# Fitting a minibinder to a Rhodobacterales Tat signal sequence protein

The surface this binder covers is a patch of strands with an adjoining loop, where nonpolar side chains lie among charged ones and exposed backbone. The target is a Rhodobacterales protein annotated as a Tat (twin-arginine translocation) pathway signal sequence, and may be one domain of it. Every structure and outcome here is a computer prediction, with no laboratory measurement behind it.

Target sequence: MPRFRFAFLAVPLVLSAQIACAQQSDTGGHIAVELNAAESSAEACTLSFMITNGMKTPVDKLVYEVALFDKAGQVSRLTLFDFGTLPPERPRVRQFAVPQISCDDLGRVLFNGASTCEGDGIAPDACETGLRPSSRADIEVLG

Starting binder, 83 residues: GETLEEVIEEFIRFARESGLSYEELEEFLRELRERGLDPKAIDKYERKLTEGYSATPPDQREKFLRRFQKILMVYLEMQRLRQ

The two are predicted to dock like this:
Amino acid sequence: MPRFRFAFLAVPLVLSAQIACAQQSDTGGHIAVELNAAESSAEACTLSFMITNGMKTPVDKLVYEVALFDKAGQVSRLTLFDFGTLPPERPRVRQFAVPQISCDDLGRVLFNGASTCEGDGIAPDACETGLRPSSRADIEVLG
Amino acid sequence: GETLEEVIEEFIRFARESGLSYEELEEFLRELRERGLDPKAIDKYERKLTEGYSATPPDQREKFLRRFQKILMVYLEMQRLRQ
Repeated sequence: MPRFRFAFLAVPLVLSAQIACAQQSDTGGHIAVELNAAESSAEACTLSFMITNGMKTPVDKLVYEVALFDKAGQVSRLTLFDFGTLPPERPRVRQFAVPQISCDDLGRVLFNGASTCEGDGIAPDACETGLRPSSRADIEVLG
Repeated sequence: GETLEEVIEEFIRFARESGLSYEELEEFLRELRERGLDPKAIDKYERKLTEGYSATPPDQREKFLRRFQKILMVYLEMQRLRQ
């Protein structure tokens, strides 16, 4: 049987040293998404995000594919979070109620790519490559 | 041979740097199964790979594979933390 390991021998090391010299902020290309709160009810886990469009122009429609993992590492939900229209530089709160789960059952949240990233002068991949996830809740957010 | 942990660590490195093909991902999942890692979960991921790839238009398959391996990496990292 071919072994998984042999497939790695032909891959050269990718040089990733893009040194962004001493930039105190990169406001020209990132989308900051912070899980601000996770609140359970009898019917759902509500995830509240603080999202900031760091681009110079509005994002007219932003939708991410999001994978929710339980604490055992299984995907309990793969869904779309529609963040809608985001004016530049202004933080917004967006909330998503995920039915039939408790927040205590969530282990991790993965922003798995942009399903929609629309706006004048915005490259199609900008919302995915510019994503900067974080969390102040007990649930880690990745992207 | 190499340990299960070493196999997983190489997968994560390669997936982050260049990504894996459909054939490489299928082979990796088979390796995990042969080593006895959580058979129910591995069966689920094999089905997701096979069914999802075939249902994906050819011009979107590279994107599907990239997203599939991100999910798989998160799963594997969570398994390591539970060990």

At the start, the binder's fourth helix lies across the patch, and its first two helices touch the target's N-terminal segment. Each mutant is made from the best design so far and compared with it. Substitutions are always in the binder.

## The fourth helix and its neighbours

What happens with phenylalanine in place of Tyr75 and alanine in place of Arg82?

Result: Predicted affinity is about the same, so neither is kept. Phe75 rests against the target's Gly73 as tyrosine does, while Ala82 gives up a hydrogen bond to the target's Ala72 backbone. That bond and the tyrosine hydroxyl seem dispensable, though new polar contacts from the binder's Tyr45 and Arg67 may compensate.

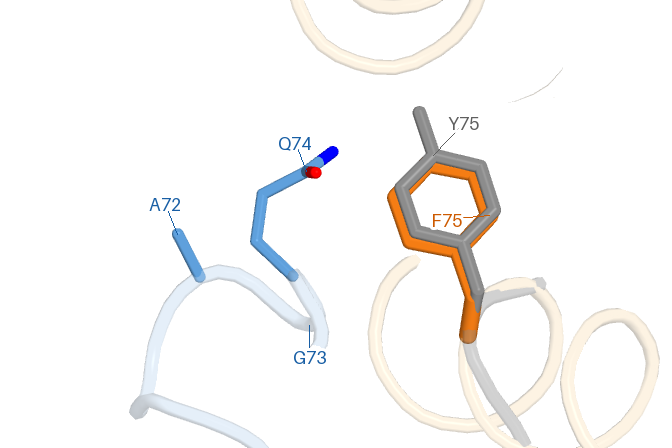
Phenylalanine in place of Tyr75 near Ala72, Gly73 and Gln74, with the old side chain gray, the new one orange and target residues blue. Throughout, dashed lines are the polar contacts of just the one model drawn; the discussion ignores those that don't recur across predictions.

What about aspartate in place of Glu31, in the second helix, and leucine in place of Met78?

Result: The modelled interaction gets much weaker. Met78 reaches the target's Phe69, Lys71, Gly73, Gly107 and Arg108, but shorter, branched leucine keeps only Gly73 and Arg108. Position 31 hardly meets the target either way, so lost packing at 78 is the likelier cause.

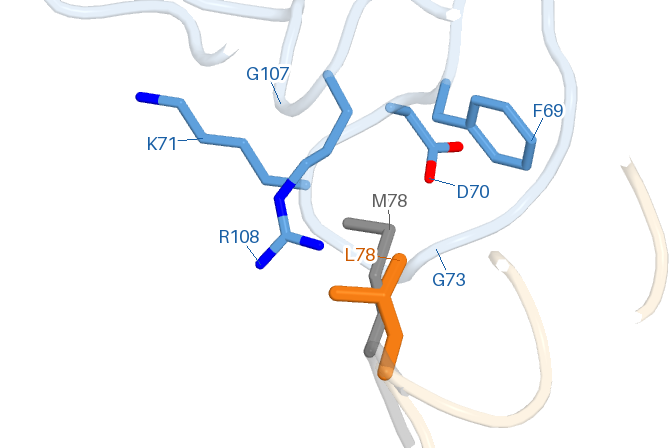
Leucine in place of Met78, with the target's Phe69, Lys71, Gly73, Gly107 and Arg108.

How does the binder fare with methionine in place of Tyr45, in the third helix, and leucine in place of Lys70?

Result: Predicted affinity is far lower, and the binder cannot be placed reliably. Before the change, Tyr45 skims the target's Phe69, Gly73 and Val75, and Lys70 leans on its Leu110. Both replacements remove a polar tip, but their effects cannot be separated.

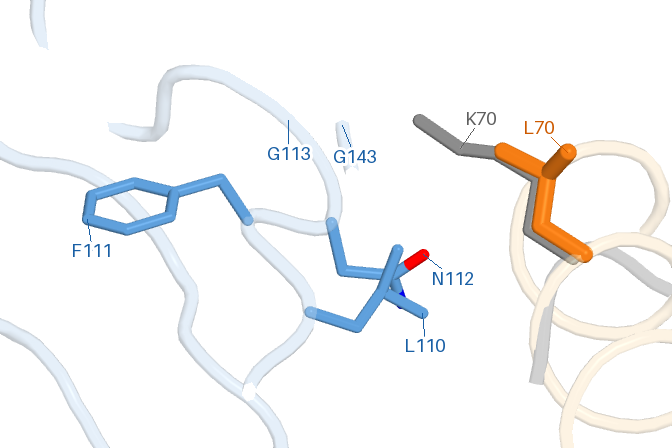
Leucine in place of Lys70, laid onto the earlier pose, near the target's Leu110, Phe111 and Asn112.

What follows from leucine in place of Val74 and tryptophan in place of Met78?

Result: The modelled interaction is much weaker, with no dependable binding arrangement. Val74 normally sits against the target's Phe69, Leu110 and Leu142, a helical turn from Met78. Enlarging both may overcrowd the area around Phe69.

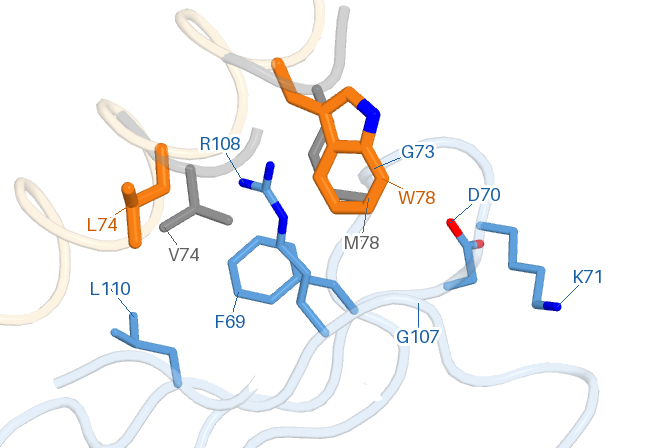
Tryptophan in place of Met78 and leucine in place of Val74, near the target's Phe69, Arg108 and Leu110.

## The third helix and the target's loop

What does histidine in place of Lys44 do?

Result: Predicted affinity is higher, and this becomes the best design so far. Lysine only grazes the target's Gln74, whereas histidine packs against Gln74 and Val75 and hydrogen-bonds to the Val75 backbone. Its compact ring offers both a flat face and polar nitrogens, which probably suits this loop. The binder's Tyr45 also gains a bond to the target's Gly73 backbone, and its Lys48 meets Val75.

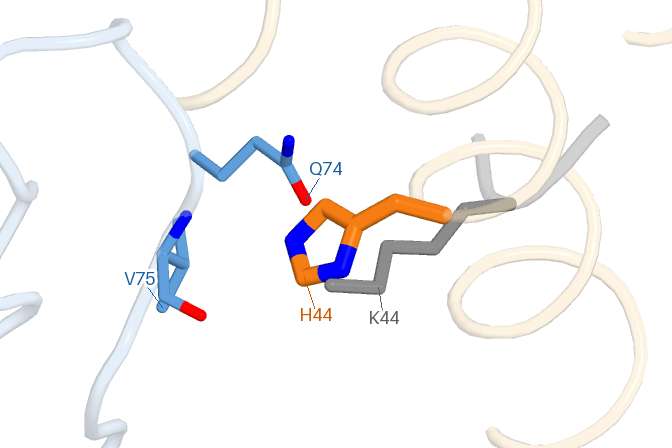
Histidine in place of Lys44, beside the target's Gln74 and Val75.

How about aspartate in place of Tyr45 and histidine in place of Lys48?

Result: Predicted affinity is much lower, and the binder's position becomes uncertain. The substitutions remove the side chains that bond to the target's Gly73 and lie against its Val75. Short, charged aspartate is unlikely to match tyrosine's reach, though His48 may share responsibility.

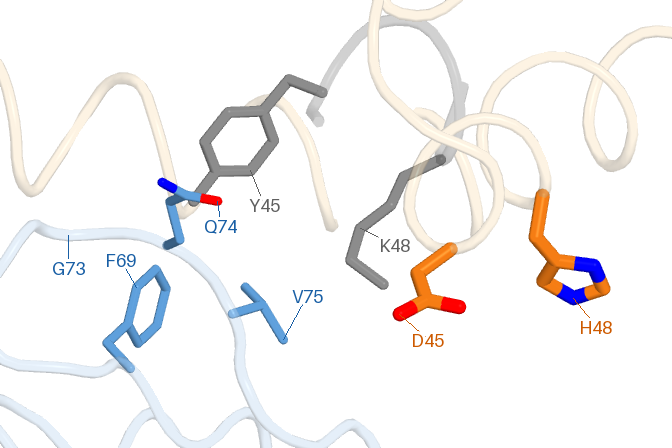
Aspartate in place of Tyr45 and histidine in place of Lys48, laid onto the earlier pose, near the target's Gly73 and Val75.

What comes of leucine in place of Ala41 and methionine in place of Lys48?

Result: The modelled interaction gets stronger, and both are carried forward. Leucine packs against the target's Gln74, which alanine scarcely reaches. Methionine retains lysine's contact with the target's Val75 without bringing a charge near that nonpolar side chain. Either could help, as could new contacts with the target's N-terminal Phe6 and Phe8.

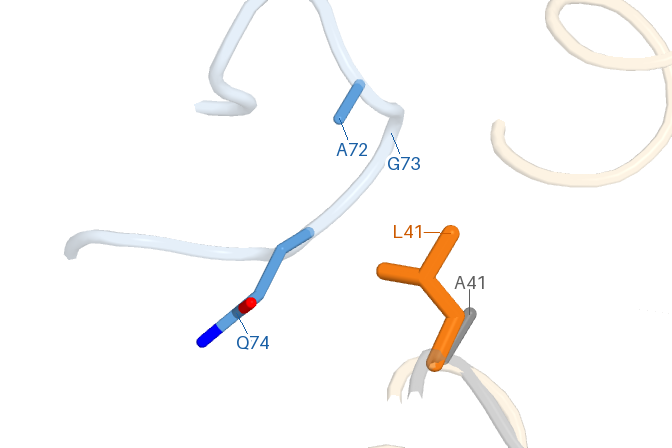
Leucine in place of Ala41, with the old binder laid onto the new pose, near the target's Ala72, Gly73 and Gln74.

What happens with tyrosine in place of Leu41?

Result: Predicted affinity is lower, so leucine stays. Tyrosine touches the target's Ala72 as well as Gln74, but the binder's His44 stops packing against Val75, even as it gains a hydrogen bond to Gln74. The larger ring may disturb its neighbour's fit.

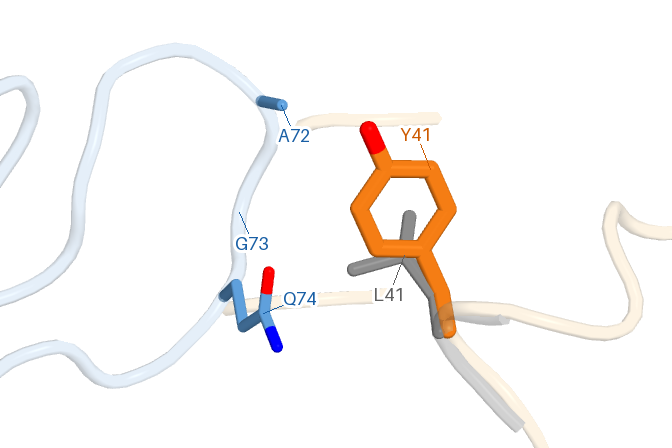
Tyrosine in place of Leu41, near the target's Ala72, Gly73 and Gln74.

And isoleucine in place of Phe28, in the second helix, with arginine in place of Tyr45?

Result: The modelled interaction gets far weaker. The binder shifts, and Ile28 loses phenylalanine's contact with the target's Phe4. Arg45 merely brushes the target's Gln74, abandoning the Gly73 bond and Val75 packing. The tyrosine ring and hydroxyl probably matter, although this pair cannot prove it.

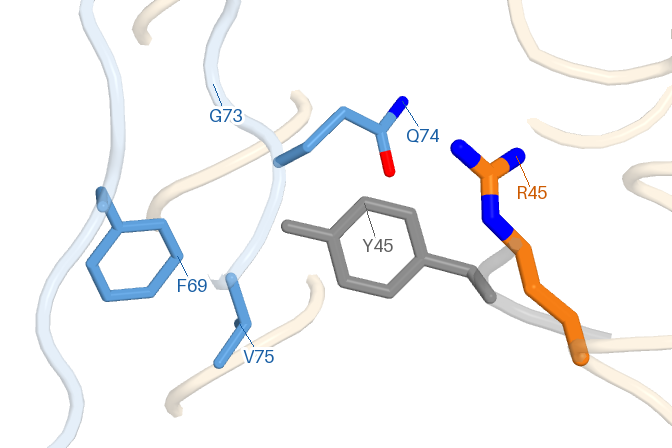
Arginine in place of Tyr45, near the target's Phe69, Gly73, Gln74 and Val75.

## The target's strands and N-terminal segment

What is the effect of isoleucine in place of Arg67, in the fourth helix?

Result: Predicted affinity is far lower, and no trustworthy placement emerges. Arg67 forms salt bridges with the target's Glu65 and Glu128 and hydrogen bonds to the backbone of Asn112 and Ala114. Isoleucine has neither the charge nor the side-chain donors for this, which likely explains the loss.

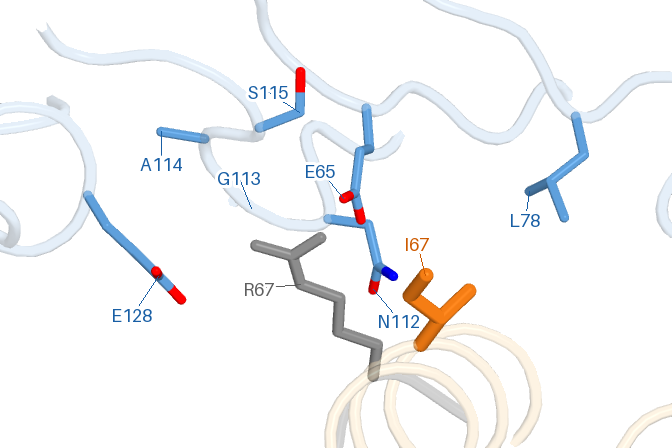
Isoleucine in place of Arg67, with the target's Glu65, Asn112, Ala114 and Glu128.

What does tyrosine in place of Phe14, in the first helix, change?

Result: Predicted affinity holds roughly level, and the substitution is not kept. Phe14 packs against the target's Phe8, while Tyr14 finds no lasting partner. That contact appears to contribute little.

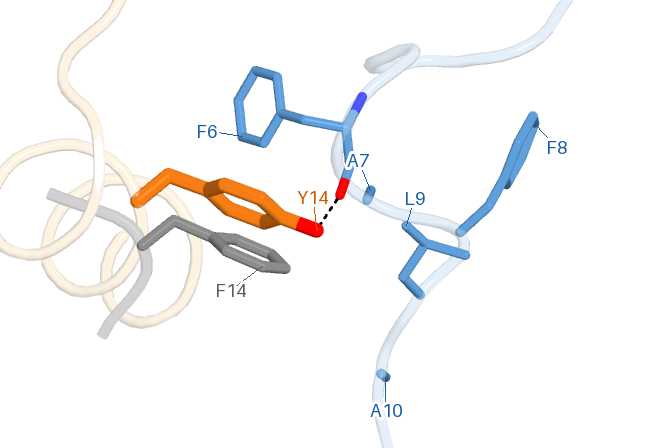
Tyrosine in place of Phe14, near the target's Phe6, Ala7 and Phe8.

How do tyrosine in place of Arg67 and glutamate in place of Met78 fare?

Result: The modelled interaction gets much weaker. The binder moves, and although Tyr67 hydrogen-bonds to the target's Ala114 backbone and Glu128, it cannot form salt bridges. Glu78 loses the target's Phe69 and Gly107 and only skims Lys71, Gly73 and Arg108. Both losses plausibly contribute.

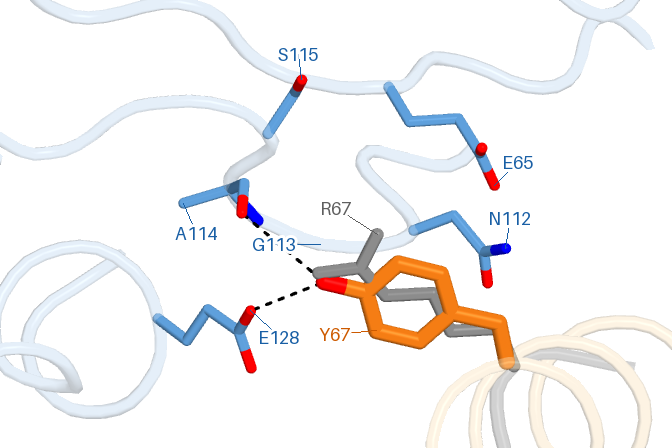
Tyrosine in place of Arg67, with the target's Glu65, Asn112, Ala114 and Glu128.

What about leucine in place of Glu10, in the first helix, and aspartate in place of Glu27, in the second?

Result: The modelled interaction is essentially unchanged, and neither is adopted. Leu10 gains packing against the target's Phe6, while Asp27 trades a salt bridge with Arg5 for contact with Phe4. These changes may cancel, or may each count for little.

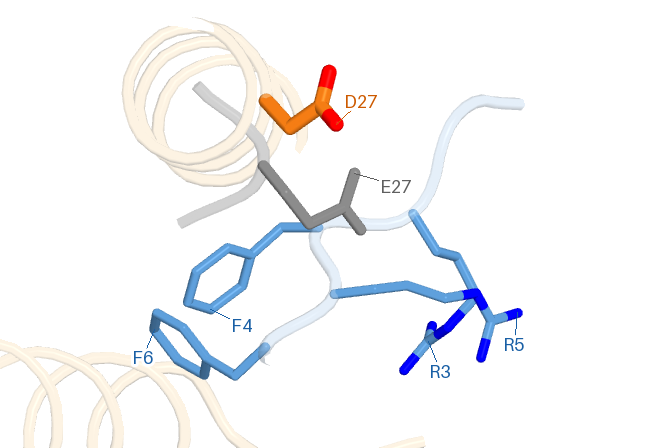
Aspartate in place of Glu27, near the target's Arg3, Phe4, Arg5 and Phe6.

What comes of methionine in place of Glu31?

Result: Predicted affinity stays about where it is, so glutamate remains. Glu31 hardly reaches the target's Arg3, and methionine makes no persistent contact. Other binder contacts with the target's Phe4 and Phe8 vanish at no evident cost.

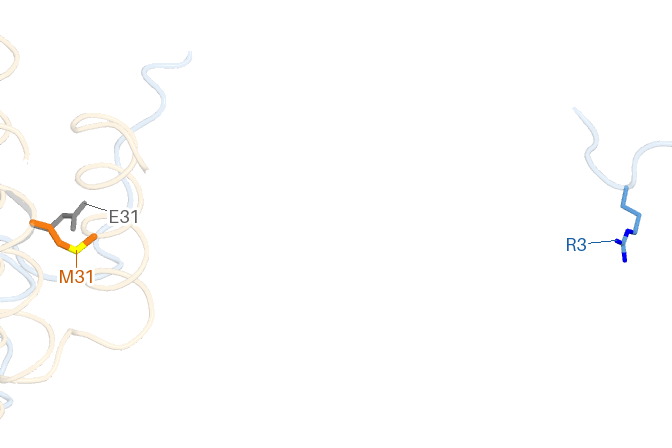
Methionine in place of Glu31, near the target's Arg3.

And tyrosine in place of Glu31, with glutamate in place of Met78?

Result: Predicted affinity is lower. Tyr31 only grazes the target's Pro2, and Glu78 replaces methionine's broad packing with faint contact at the target's Gly73 and Arg108. Despite the positive residues nearby, position 78 seems to need a nonpolar chain, though Tyr31 is not tested alone.

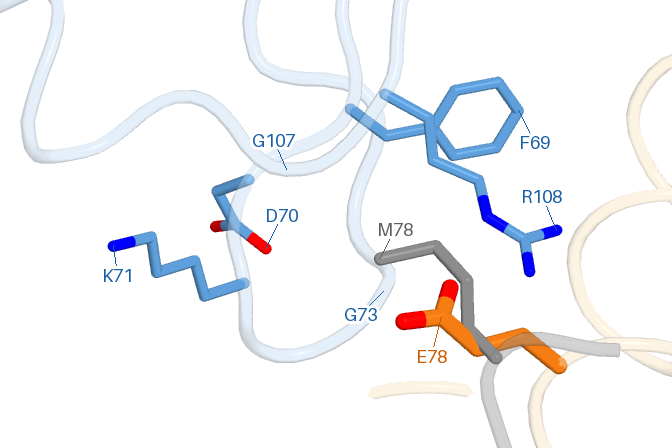
Glutamate in place of Met78, with the target's Phe69, Lys71, Gly73 and Arg108.

What does aspartate in place of Glu27 do by itself?

Result: The modelled interaction is about as strong as before, and glutamate is retained. The shorter side chain loses the salt bridge with the target's Arg5 and finds no regular substitute, suggesting that the bridge adds little.

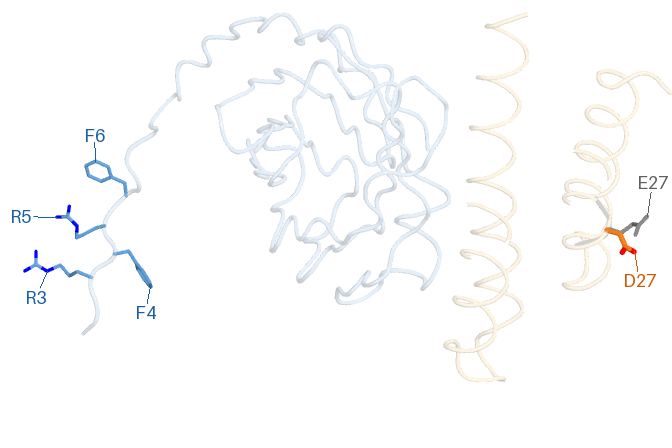
Aspartate in place of Glu27, beside the target's Arg3, Phe4 and Arg5.

## The binder's termini

What follows from alanine in place of Tyr75 and glutamate in place of Leu81, toward the C-terminus?

Result: The modelled interaction gets stronger, and both join the best design so far. Leu81 scarcely meets the target's Arg108, but glutamate forms a salt bridge with it. Ala75 largely gives up tyrosine's packing against Gly73, while the binder's Leu41 and Tyr45 gain contact with the target's Gly73 and Gln74, respectively. The charge pair may help, or the smaller side chain may let the third helix settle closer.

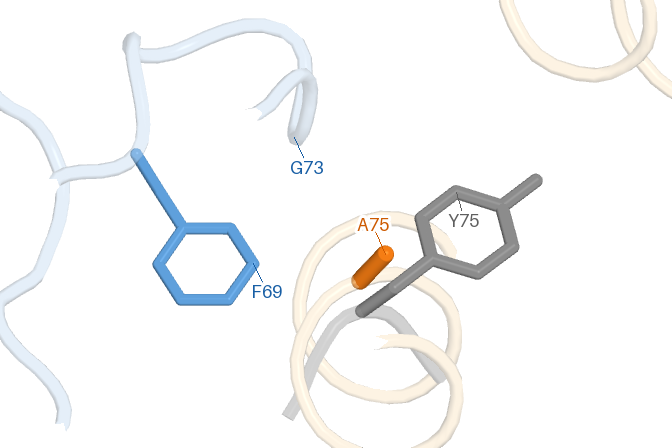
Alanine in place of Tyr75, near the target's Phe69 and Gly73.

What happens with methionine in place of Glu2, in the N-terminal loop?

Result: Predicted affinity is about the same, and the substitution is left out. Glu2 has no stable partner, and methionine just brushes the target's Ala7. New packing by the binder's Val7 and Phe28 against the target's Phe6 brings no evident benefit.

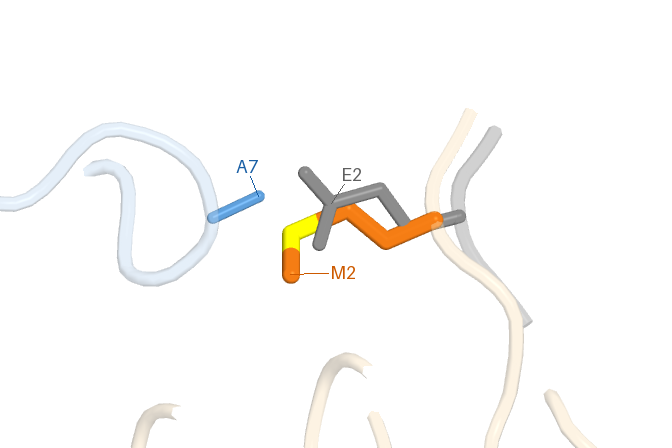
Methionine in place of Glu2, with the old binder laid onto the new pose, near the target's Ala7.

## The interface as a whole

The best design overall carries Leu41, His44, Met48, Ala75 and Glu81. Its predicted affinity is far higher than the starting binder's, and its interface is modelled with confidence.

Final binder: GETLEEVIEEFIRFARESGLSYEELEEFLRELRERGLDPKLIDHYERMLTEGYSATPPDQREKFLRRFQKILMVALEMQRERQ

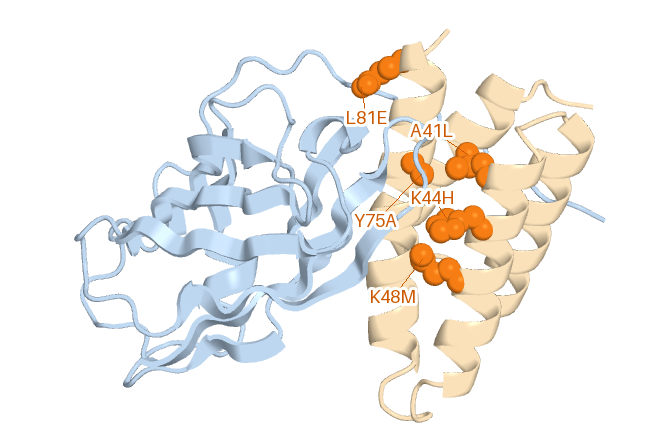
The final complex, with the target pale blue, the binder pale orange and side chains that differ from the start as orange spheres.

Along the binder's fourth helix, the predictions favor arginine at 67, facing the target's Glu65 and the backbone of Asn112 and Ala114. Nonpolar Ile71, Val74 and Met78 gather around the target's Phe69, with long, flexible methionine preferred at 78. Gln79 bonds to the target's Ala72 backbone. Glutamate at 81, opposite the target's Arg108, is favored together with alanine at 75.

Along the third helix, they favor histidine at 44 and tyrosine at 45, which combine ring packing with hydrogen bonds to the target's loop backbone. Nonpolar Leu41 and Met48 flank them, against the target's Gln74 and Val75.

The predictions argue against removing Arg67 or enlarging Leu41 to tyrosine. Every mutant that replaces Tyr45 or Met78 also has lower predicted affinity, though each carries a second substitution. Substitutions aimed only at the target's N-terminal segment make little difference, so the strands and adjoining loop appear to carry the interface.